The target was purine nucleoside phosphorylase from Desulfovibrionaceae.

Target sequence: MAPSRCRFVVSACLAGEYCRYDGGSNACAAVRELVRRGAAVTACPEGLACLPVPRPPCEIREGRVLSQDGRDLTADFFRGARLAMEIASRHGCTAAILKRRSPSCGVGQIYDGTFSRTLCPGDGLWARMLREAGFALYTEEHLPEDI

Starting minibinder sequence: QKFKIKKMTKEEAKKLIKKVKEKYGDDAVYVDENGEIFNWSSDDIKDFLKEVGVESKDALLIKNKDGNWTLFYAQ

Modelled complex:
Amino acid sequence: MAPSRCRFVVSACLAGEYCRYDGGSNACAAVRELVRRGAAVTACPEGLACLPVPRPPCEIREGRVLSQDGRDLTADFFRGARLAMEIASRHGCTAAILKRRSPSCGVGQIYDGTFSRTLCPGDGLWARMLREAGFALYTEEHLPEDI
Amino acid sequence: QKFKIKKMTKEEAKKLIKKVKEKYGDDAVYVDENGEIFNWSSDDIKDFLKEVGVESKDALLIKNKDGNWTLFYAQ
């Protein structure tokens, strides 16, 4: 049986899931409503990669995903992003609403890998895959119209 | 290891997908109209990636809206 189709894939923390690195969520009422009425499916790349909650924060530097405690988690983040891409594809999604600045989900801006709250241009790993696949990309700060 | 991107021609991408399916069957990888290849096994995909000049156990192949293909991988 094919999965239900829907327009959006969304960062799971925006739907209220407690999957942030610190165990919190980023619940966004508009996103939760999309999920409730079947217009969106959730994915958390870091949860799909089986990373623990809580976990040290991560930033991207020179193509690597590095944790604040010095671990290189590039392979884990890549696998999680690939699995999140599969969810979006299986549900026929054409748009994504992603948590801003995240190393997986950041759209147009991410932290620069110095763990100093410094932003630079760039996409998180999953966001870059979605952009290349032609998805319309939104964030909790710039939601789509007519939702 | 680093997150990397390789642009691929339509012919290269279709040939890769065909070879994986011929060797392991249609269920070995997930590929839809968007051109995604999901790792069925790290060892299985590694040899096929070498045929396109990539040394990795983990990859995703995406078809762009303009008809070109992009291979994402970690190396």

All structures and outcomes here were computed rather than measured, and real binding may differ.

## Mutant 1: positions 37 and 39

Together, p.Ile37Val and p.Asn39Asp in the binder were expected to lower affinity for the target. Binder position 37 made no lasting contact as either residue. In the same loop, Asn39 had only grazed target Arg82, whereas Asp39 packed against it and formed a salt bridge. The new carboxylate also sat near target Glu86, so repulsion may have outweighed that gain. The starting design remained the baseline.

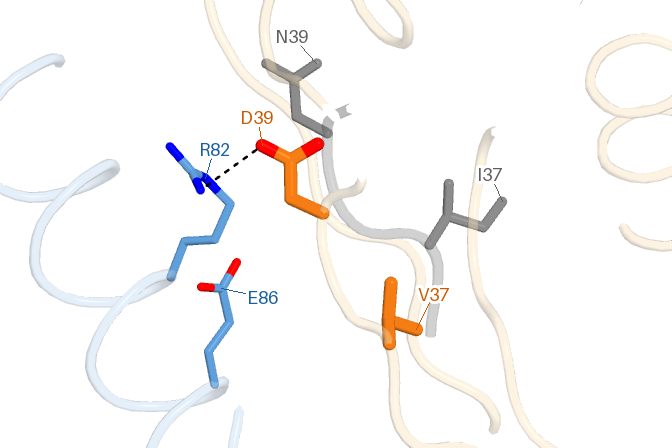
The p.Asn39Asp and p.Ile37Val sites with target Arg82 and Glu86, the old binder overlaid on the new pose, with old side chains gray, new ones orange and target residues blue. Here and below, any dashes link polar atoms that lie close in one sampled model; the text follows the consensus of the predictions, so the two can differ.

## Mutant 2: positions 36 and 74

With p.Glu36Asn and p.Ala74Leu applied to the binder, predicted binding went up. On the binder's third strand, Ala74 had touched only target Phe78, while the longer leucine reached target Ala75 as well. The loop mutation at 36 gave up a hydrogen bond to target Ser89, and binder Asn64 gained one to the backbone of target Glu132. Fuller hydrophobic coverage of the target helix seemed the likeliest explanation, although neither mutation was tested alone. Both were carried forward.

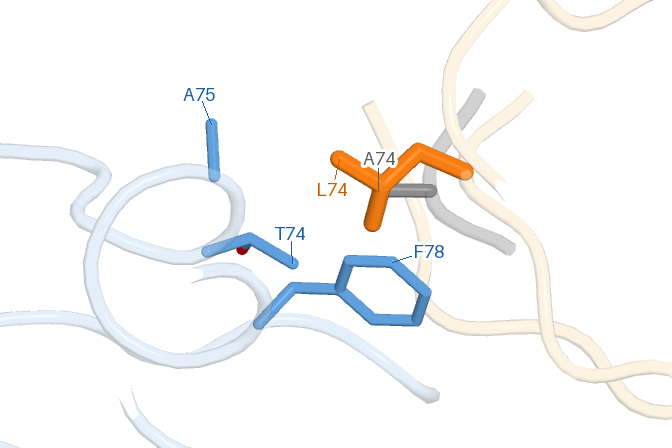
The p.Ala74Leu site with target Thr74, Ala75 and Phe78.

## Mutant 3: positions 59 and 74

The pairing of p.Ala59Leu and p.Leu74Asp was computed to be unfavorable for binding. Binder position 59, on the second strand, only brushed target Phe78 and Arg82 before and after. Asp74 still lay against target Ala75 and Phe78, but a carboxylate on that nonpolar patch probably lost hydration with little in return. Packing also disappeared between binder Lys2 and target Gly63, and between binder Leu60 and target Arg82. Neither mutation was kept.

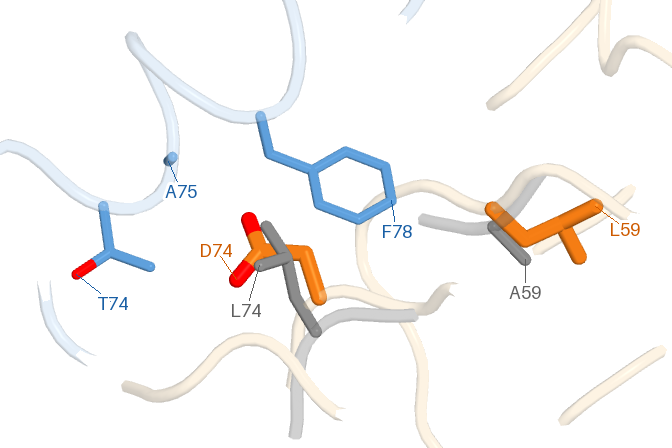
The p.Leu74Asp and p.Ala59Leu sites with target Thr74, Ala75 and Phe78.

## Mutant 4: position 39

What p.Asn39Asp did on its own was weaken predicted binding severely. Binder Asn39 had sat at the fringe of target Arg82 and Glu86, and the mutant could not be placed reliably on the target, leaving no new contacts to read. Repulsion from Glu86 would fit both this result and mutant 1, though that remained an inference. The baseline kept its asparagine.

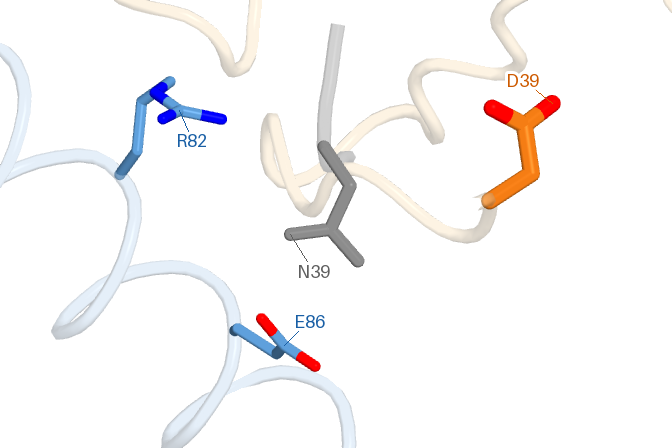
The p.Asn39Asp mutant overlaid on the earlier design's pose, with target Arg82 and Glu86.

## Mutant 5: positions 59 and 73

Next to the baseline, the mutant carrying p.Ala59Met and p.Tyr73Phe was predicted to bind far worse. Both binder strand residues had been marginal, Ala59 skimming target Phe78 and Arg82, and Tyr73 skimming Phe78. No trustworthy arrangement of the complex emerged, and such slight contacts did not explain so large a loss. The pair was dropped.

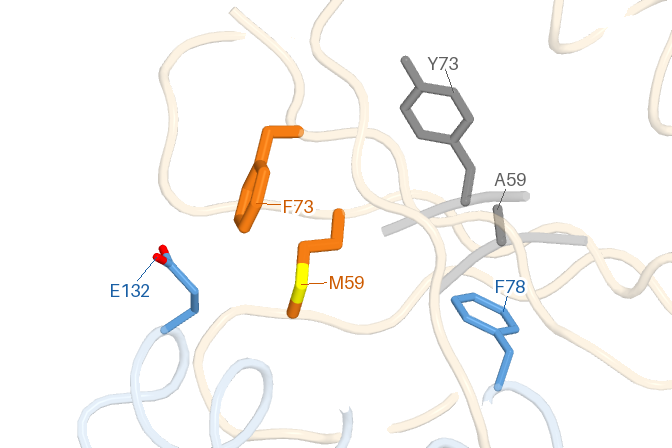
The p.Ala59Met and p.Tyr73Phe mutant overlaid on the earlier design's pose, with target Phe78 and Glu132.

## Mutant 6: positions 1 and 58

Consider p.Gln1Phe with p.Asp58Asn. They hurt modelled binding badly, leaving the binder's placement uncertain. In the baseline, binder Gln1 had made a backbone hydrogen bond to target Arg64, and the binder's loop residue Asp58 had rested on target Phe78 while forming a salt bridge with target Arg82. A neutral asparagine could not have preserved that charge pair, which may have mattered, but its effect could not be separated from that of the terminal phenylalanine. The baseline stood.

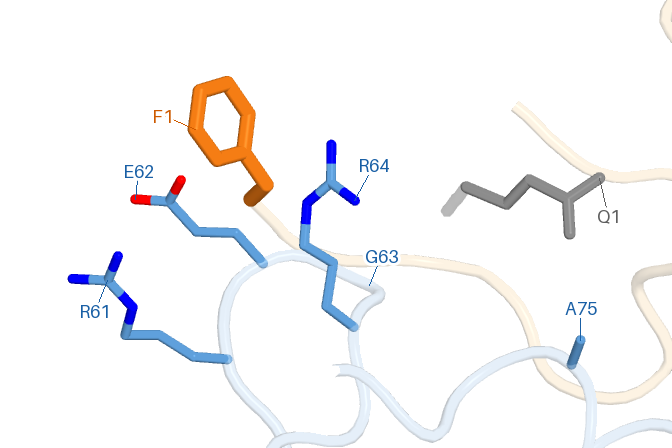
The p.Gln1Phe site overlaid on the earlier design's pose, with target Arg61, Glu62, Gly63, Arg64 and Ala75.

## Mutant 7: positions 29 and 57

In the binder, p.Val29Asp and p.Lys57Glu were expected to raise affinity for the target. Neither loop position held a stable contact before or after, so direct interactions did not explain the gain. Elsewhere, binder Phe3 came to pack on target Arg128, binder Leu60 reached target Phe78, and binder Phe38 gained a backbone hydrogen bond to target Arg82. Binder Asn64 and Thr70 let go of target Glu132. The added negative charge may have helped indirectly, perhaps by changing how the binder settled. Both mutations entered the baseline.

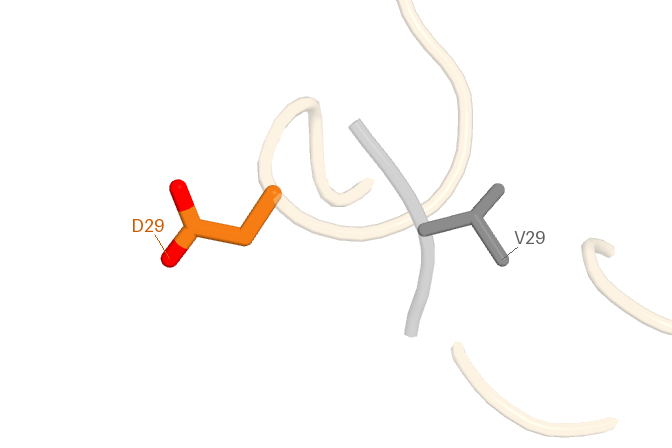
The p.Val29Asp site, with the old binder overlaid on the new pose and no target residue near enough to draw.

## Mutant 8: positions 38 and 60

When p.Phe38His and p.Leu60Trp were applied, predicted binding fell sharply. Binder Phe38 had covered target Met85, Glu86 and Ser89; histidine met only Glu86, hydrogen bonding to it, and lost the backbone bond to target Arg82. On the binder's second strand, Leu60 had nestled among target Phe78, Arg82, Met85 and Met129. Tryptophan kept Arg82 and Met85 but traded Phe78 and Met129 for Glu86, suggesting that it was too bulky for the hydrophobic groove between the helices. New hydrogen bonds from binder Asn34 to target Ser89 and from binder Thr70 to target Glu132 evidently did not compensate, and the pair was discarded.

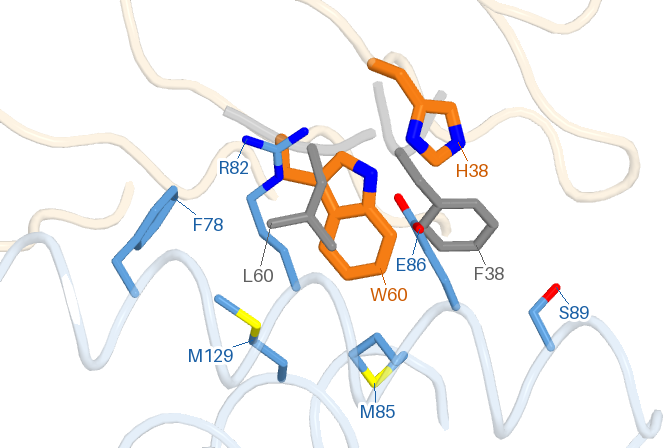
The p.Leu60Trp and p.Phe38His sites with target Phe78, Arg82, Met85, Glu86, Ser89 and Met129.

## Mutant 9: position 38

For p.Phe38Val, the computed effect on binding was unfavorable. Where the binder's phenylalanine had spread across target Met85, Glu86 and Ser89, valine held no consistent contact. Binder Phe3 also slipped off target Arg128, and binder Leu60 off target Phe78, although hydrogen bonds to target Glu132 returned. Hydrophobicity alone seemed insufficient here; the loop probably needed the reach of a large ring. Phe38 stayed.

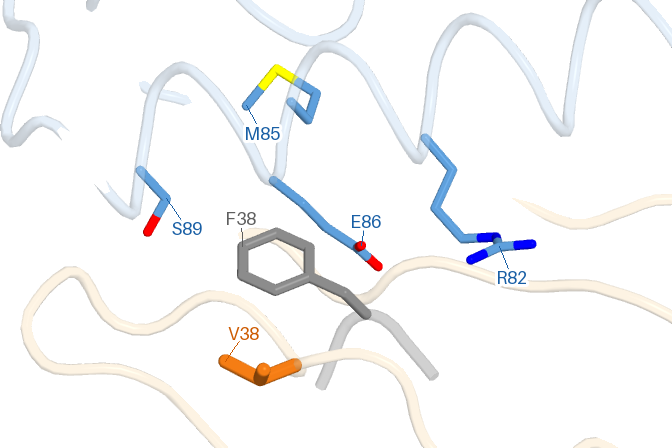
The p.Phe38Val site with target Arg82, Met85, Glu86 and Ser89.

## Mutant 10: positions 73 and 74

The effect of p.Tyr73Phe with p.Leu74Asn was to weaken predicted binding. Binder position 73 remained at the edge of target Phe78. Asn74 kept its contact with Phe78 but lost the one leucine had made with target Ala75, and binder Leu60 came away from Phe78. As in mutant 3, a polar residue at 74 appeared poorly matched to this patch, though again a second mutation clouded the reading. Neither was retained.

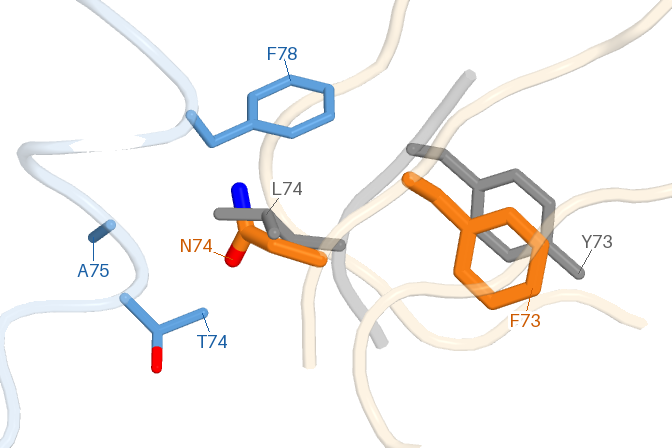
The p.Leu74Asn and p.Tyr73Phe sites with target Thr74, Ala75 and Phe78.

## Mutant 11: position 65

Compared with the baseline, the p.Lys65Ile mutant was modelled to bind better. The binder's loop lysine had leaned on target Gly134. Isoleucine instead packed against target Thr94 and Phe135, and its backbone hydrogen bonded to that of target Ala133. Neighbouring binder Asn64 also settled onto Ala133, while binder Lys2 lost touch with target Gly63. A branched nonpolar side chain probably suited these target loops and drew the main chains close enough to pair. The mutation was carried forward.

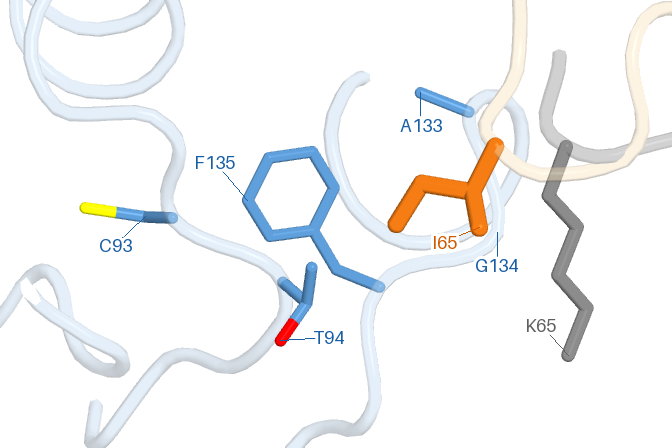
The p.Lys65Ile site with target Cys93, Thr94, Ala133, Gly134 and Phe135.

## Mutant 12: position 60

Take p.Leu60Phe. It left predicted binding about where it was. Phenylalanine contacted target Phe78, Arg82, Met85 and Met129 just as leucine had, so the groove apparently accepted either. Target Arg82 lost its salt bridge with binder Asp58 and gained a hydrogen bond with binder Asn39, changes that may have offset each other. The baseline kept Leu60.

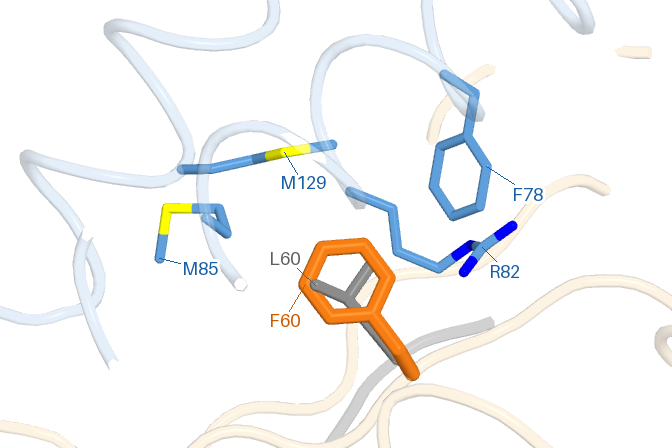
The p.Leu60Phe site with target Phe78, Arg82, Met85 and Met129.

## Mutant 13: positions 58 and 62

Together, p.Asp58Tyr and p.Ile62Leu were expected to lower affinity greatly. Binder Tyr58 gave up the salt bridge to target Arg82 and lay across target Thr74, Ala75 and Phe78. On the binder's second strand, Leu62 kept target Met85 and added Met129. The binder shifted, losing the main-chain hydrogen bond between its Phe3 and target Gly63, along with the packing of its Lys2 on target Arg64 and its Ile5 on target Arg128. Since mutant 12 had tolerated losing the salt bridge, this displacement of the first strand may have been the greater cost. Both mutations were set aside.

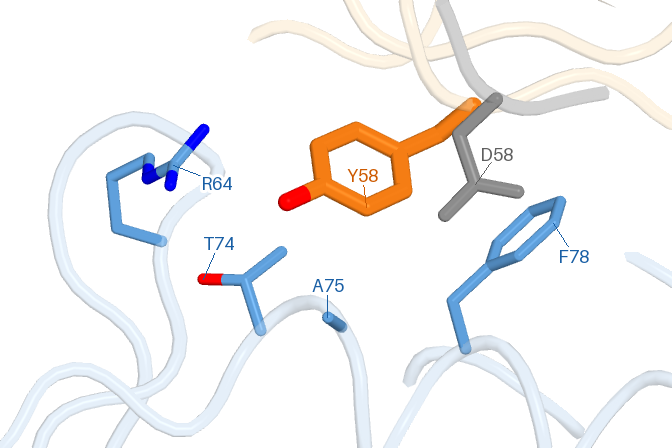
The p.Asp58Tyr site with target Arg64, Thr74, Ala75 and Phe78, the old binder overlaid on the new pose.

## Mutant 14: positions 3 and 60

Once p.Phe3Ile and p.Leu60Gln were introduced, computed binding dropped steeply, and no dependable pose was found. Binder Phe3 had packed against target Phe78, Leu125, Arg128 and Met129, sharing Phe78 and Met129 with binder Leu60. Shrinking one side chain and making the other polar plausibly undermined the hydrophobic centre of the interface, though the share of each was unknown. The baseline was unchanged.

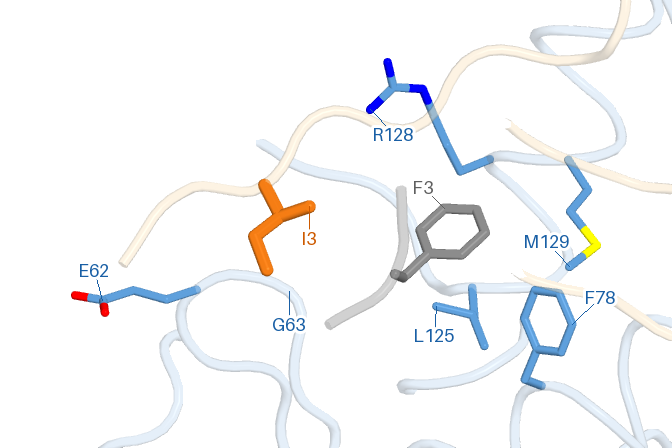
The p.Phe3Ile site overlaid on the earlier design's pose, with target Glu62, Gly63, Phe78, Leu125, Arg128 and Met129.

## Mutant 15: positions 32 and 59

The combination of p.Asp32Arg and p.Ala59Asn was predicted to be strongly unfavorable, and the binder found no convincing position on the target. Binder Asp32 had only grazed target Ser89, and binder Ala59 target Phe78 and Arg82, so the contacts offered little explanation. Every larger residue tried at 59 had accompanied a loss, hinting at limited room there, but none was tried alone. This pair was not kept.

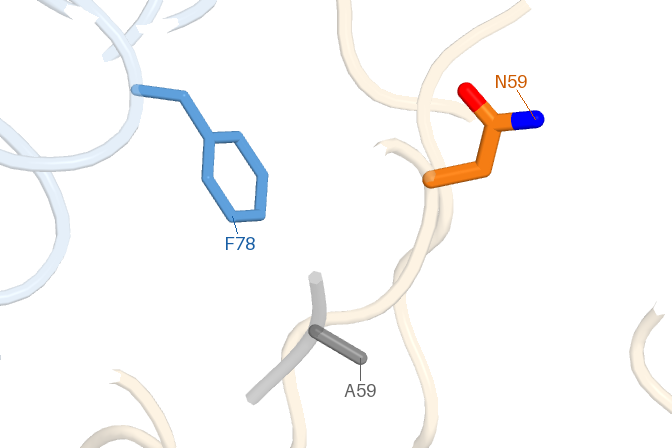
The p.Ala59Asn site overlaid on the earlier design's pose, with target Phe78.

## Mutant 16: positions 60 and 73

What p.Leu60Gln and p.Tyr73Arg did was weaken modelled binding drastically, leaving the complex too uncertain to interpret. Binder Tyr73 had hardly met target Phe78, whereas binder Leu60 had filled the groove lined by target Phe78, Arg82, Met85 and Met129. Glutamine at 60, shared with mutant 14, was the natural suspect, although arginine might also have disturbed the third strand. The baseline held.

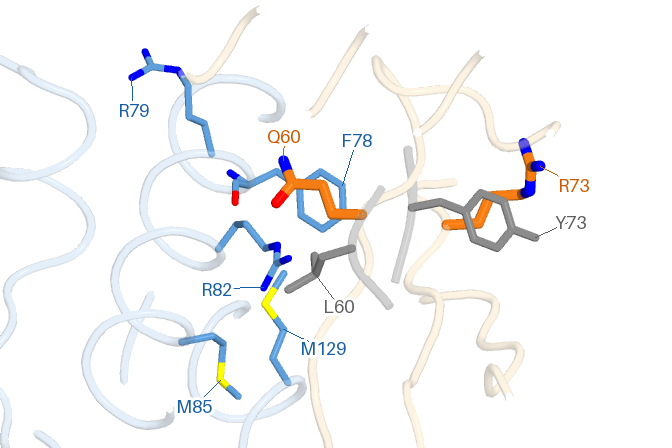
The p.Leu60Gln and p.Tyr73Arg sites with target Phe78, Arg79, Arg82, Met85 and Met129.

## Mutant 17: position 64

Against the baseline, the p.Asn64His mutant was predicted to bind far worse. On the binder's second strand, Asn64 had rested on target Ala133, while histidine lay on target Glu132. Binder Ile62 gained packing on target Met129 and Ala133, and binder Thr70 a hydrogen bond to Glu132. However, binder Phe3, Ile5 and Leu60 lost target Met129, Glu132 and Phe78, respectively. The larger ring may have tilted the sheet and loosened its central packing. Asn64 was retained.

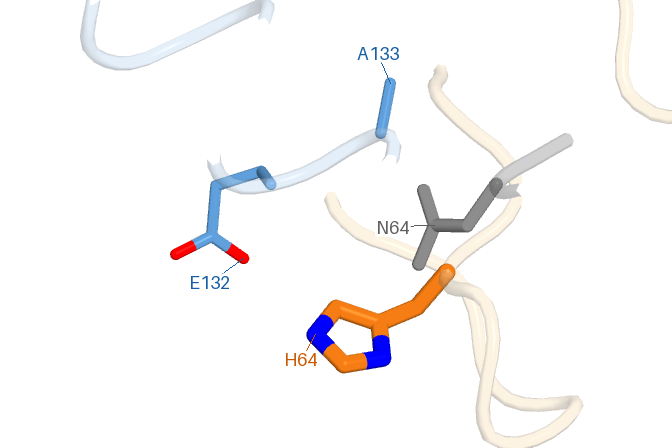
The p.Asn64His site with target Glu132 and Ala133.

## The resulting design

The best design overall was mutant 11, carrying p.Val29Asp, p.Glu36Asn, p.Lys57Glu, p.Lys65Ile and p.Ala74Leu. It was predicted to bind far better than the starting design, and its interface was modelled with confidence.

Final sequence: QKFKIKKMTKEEAKKLIKKVKEKYGDDADYVDENGNIFNWSSDDIKDFLKEVGVESEDALLIKNIDGNWTLFYLQ

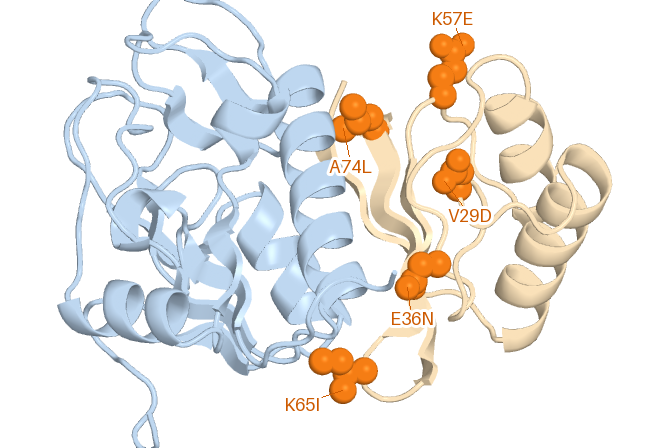
The whole final complex, with the target pale blue, the binder pale orange and side chains that differ from the start as orange spheres.

## What the predictions favored

The predictions favored a hydrophobic sheet face laid over target Phe78, Met85 and Met129, built from binder Phe3, Leu60, Ile62, Phe72 and Leu74. Position 60 accepted leucine or phenylalanine, and leucine appeared the best match tried at 74. Single mutations gave the clearest preferences: phenylalanine over valine at 38, isoleucine over lysine at 65, and asparagine over histidine at 64 and over aspartate at 39.

Around that core, the favored design paired the backbones of binder Phe3 and Ile65 with target Gly63 and Ala133, and formed salt bridges from binder Lys7 and Asp58 to target Glu132 and Arg82. Acidic residues at binder 29 and 57 helped as a pair, without stable contacts of their own.

The predictions argued against placing a negative charge near target Glu86, even where it could also reach target Arg82. With less certainty, because the mutations came in pairs, they also disfavored polar residues at binder 60 or 74, tryptophan at 60, larger side chains at 59, and replacing the binder's Phe3, Asp58 or Tyr73.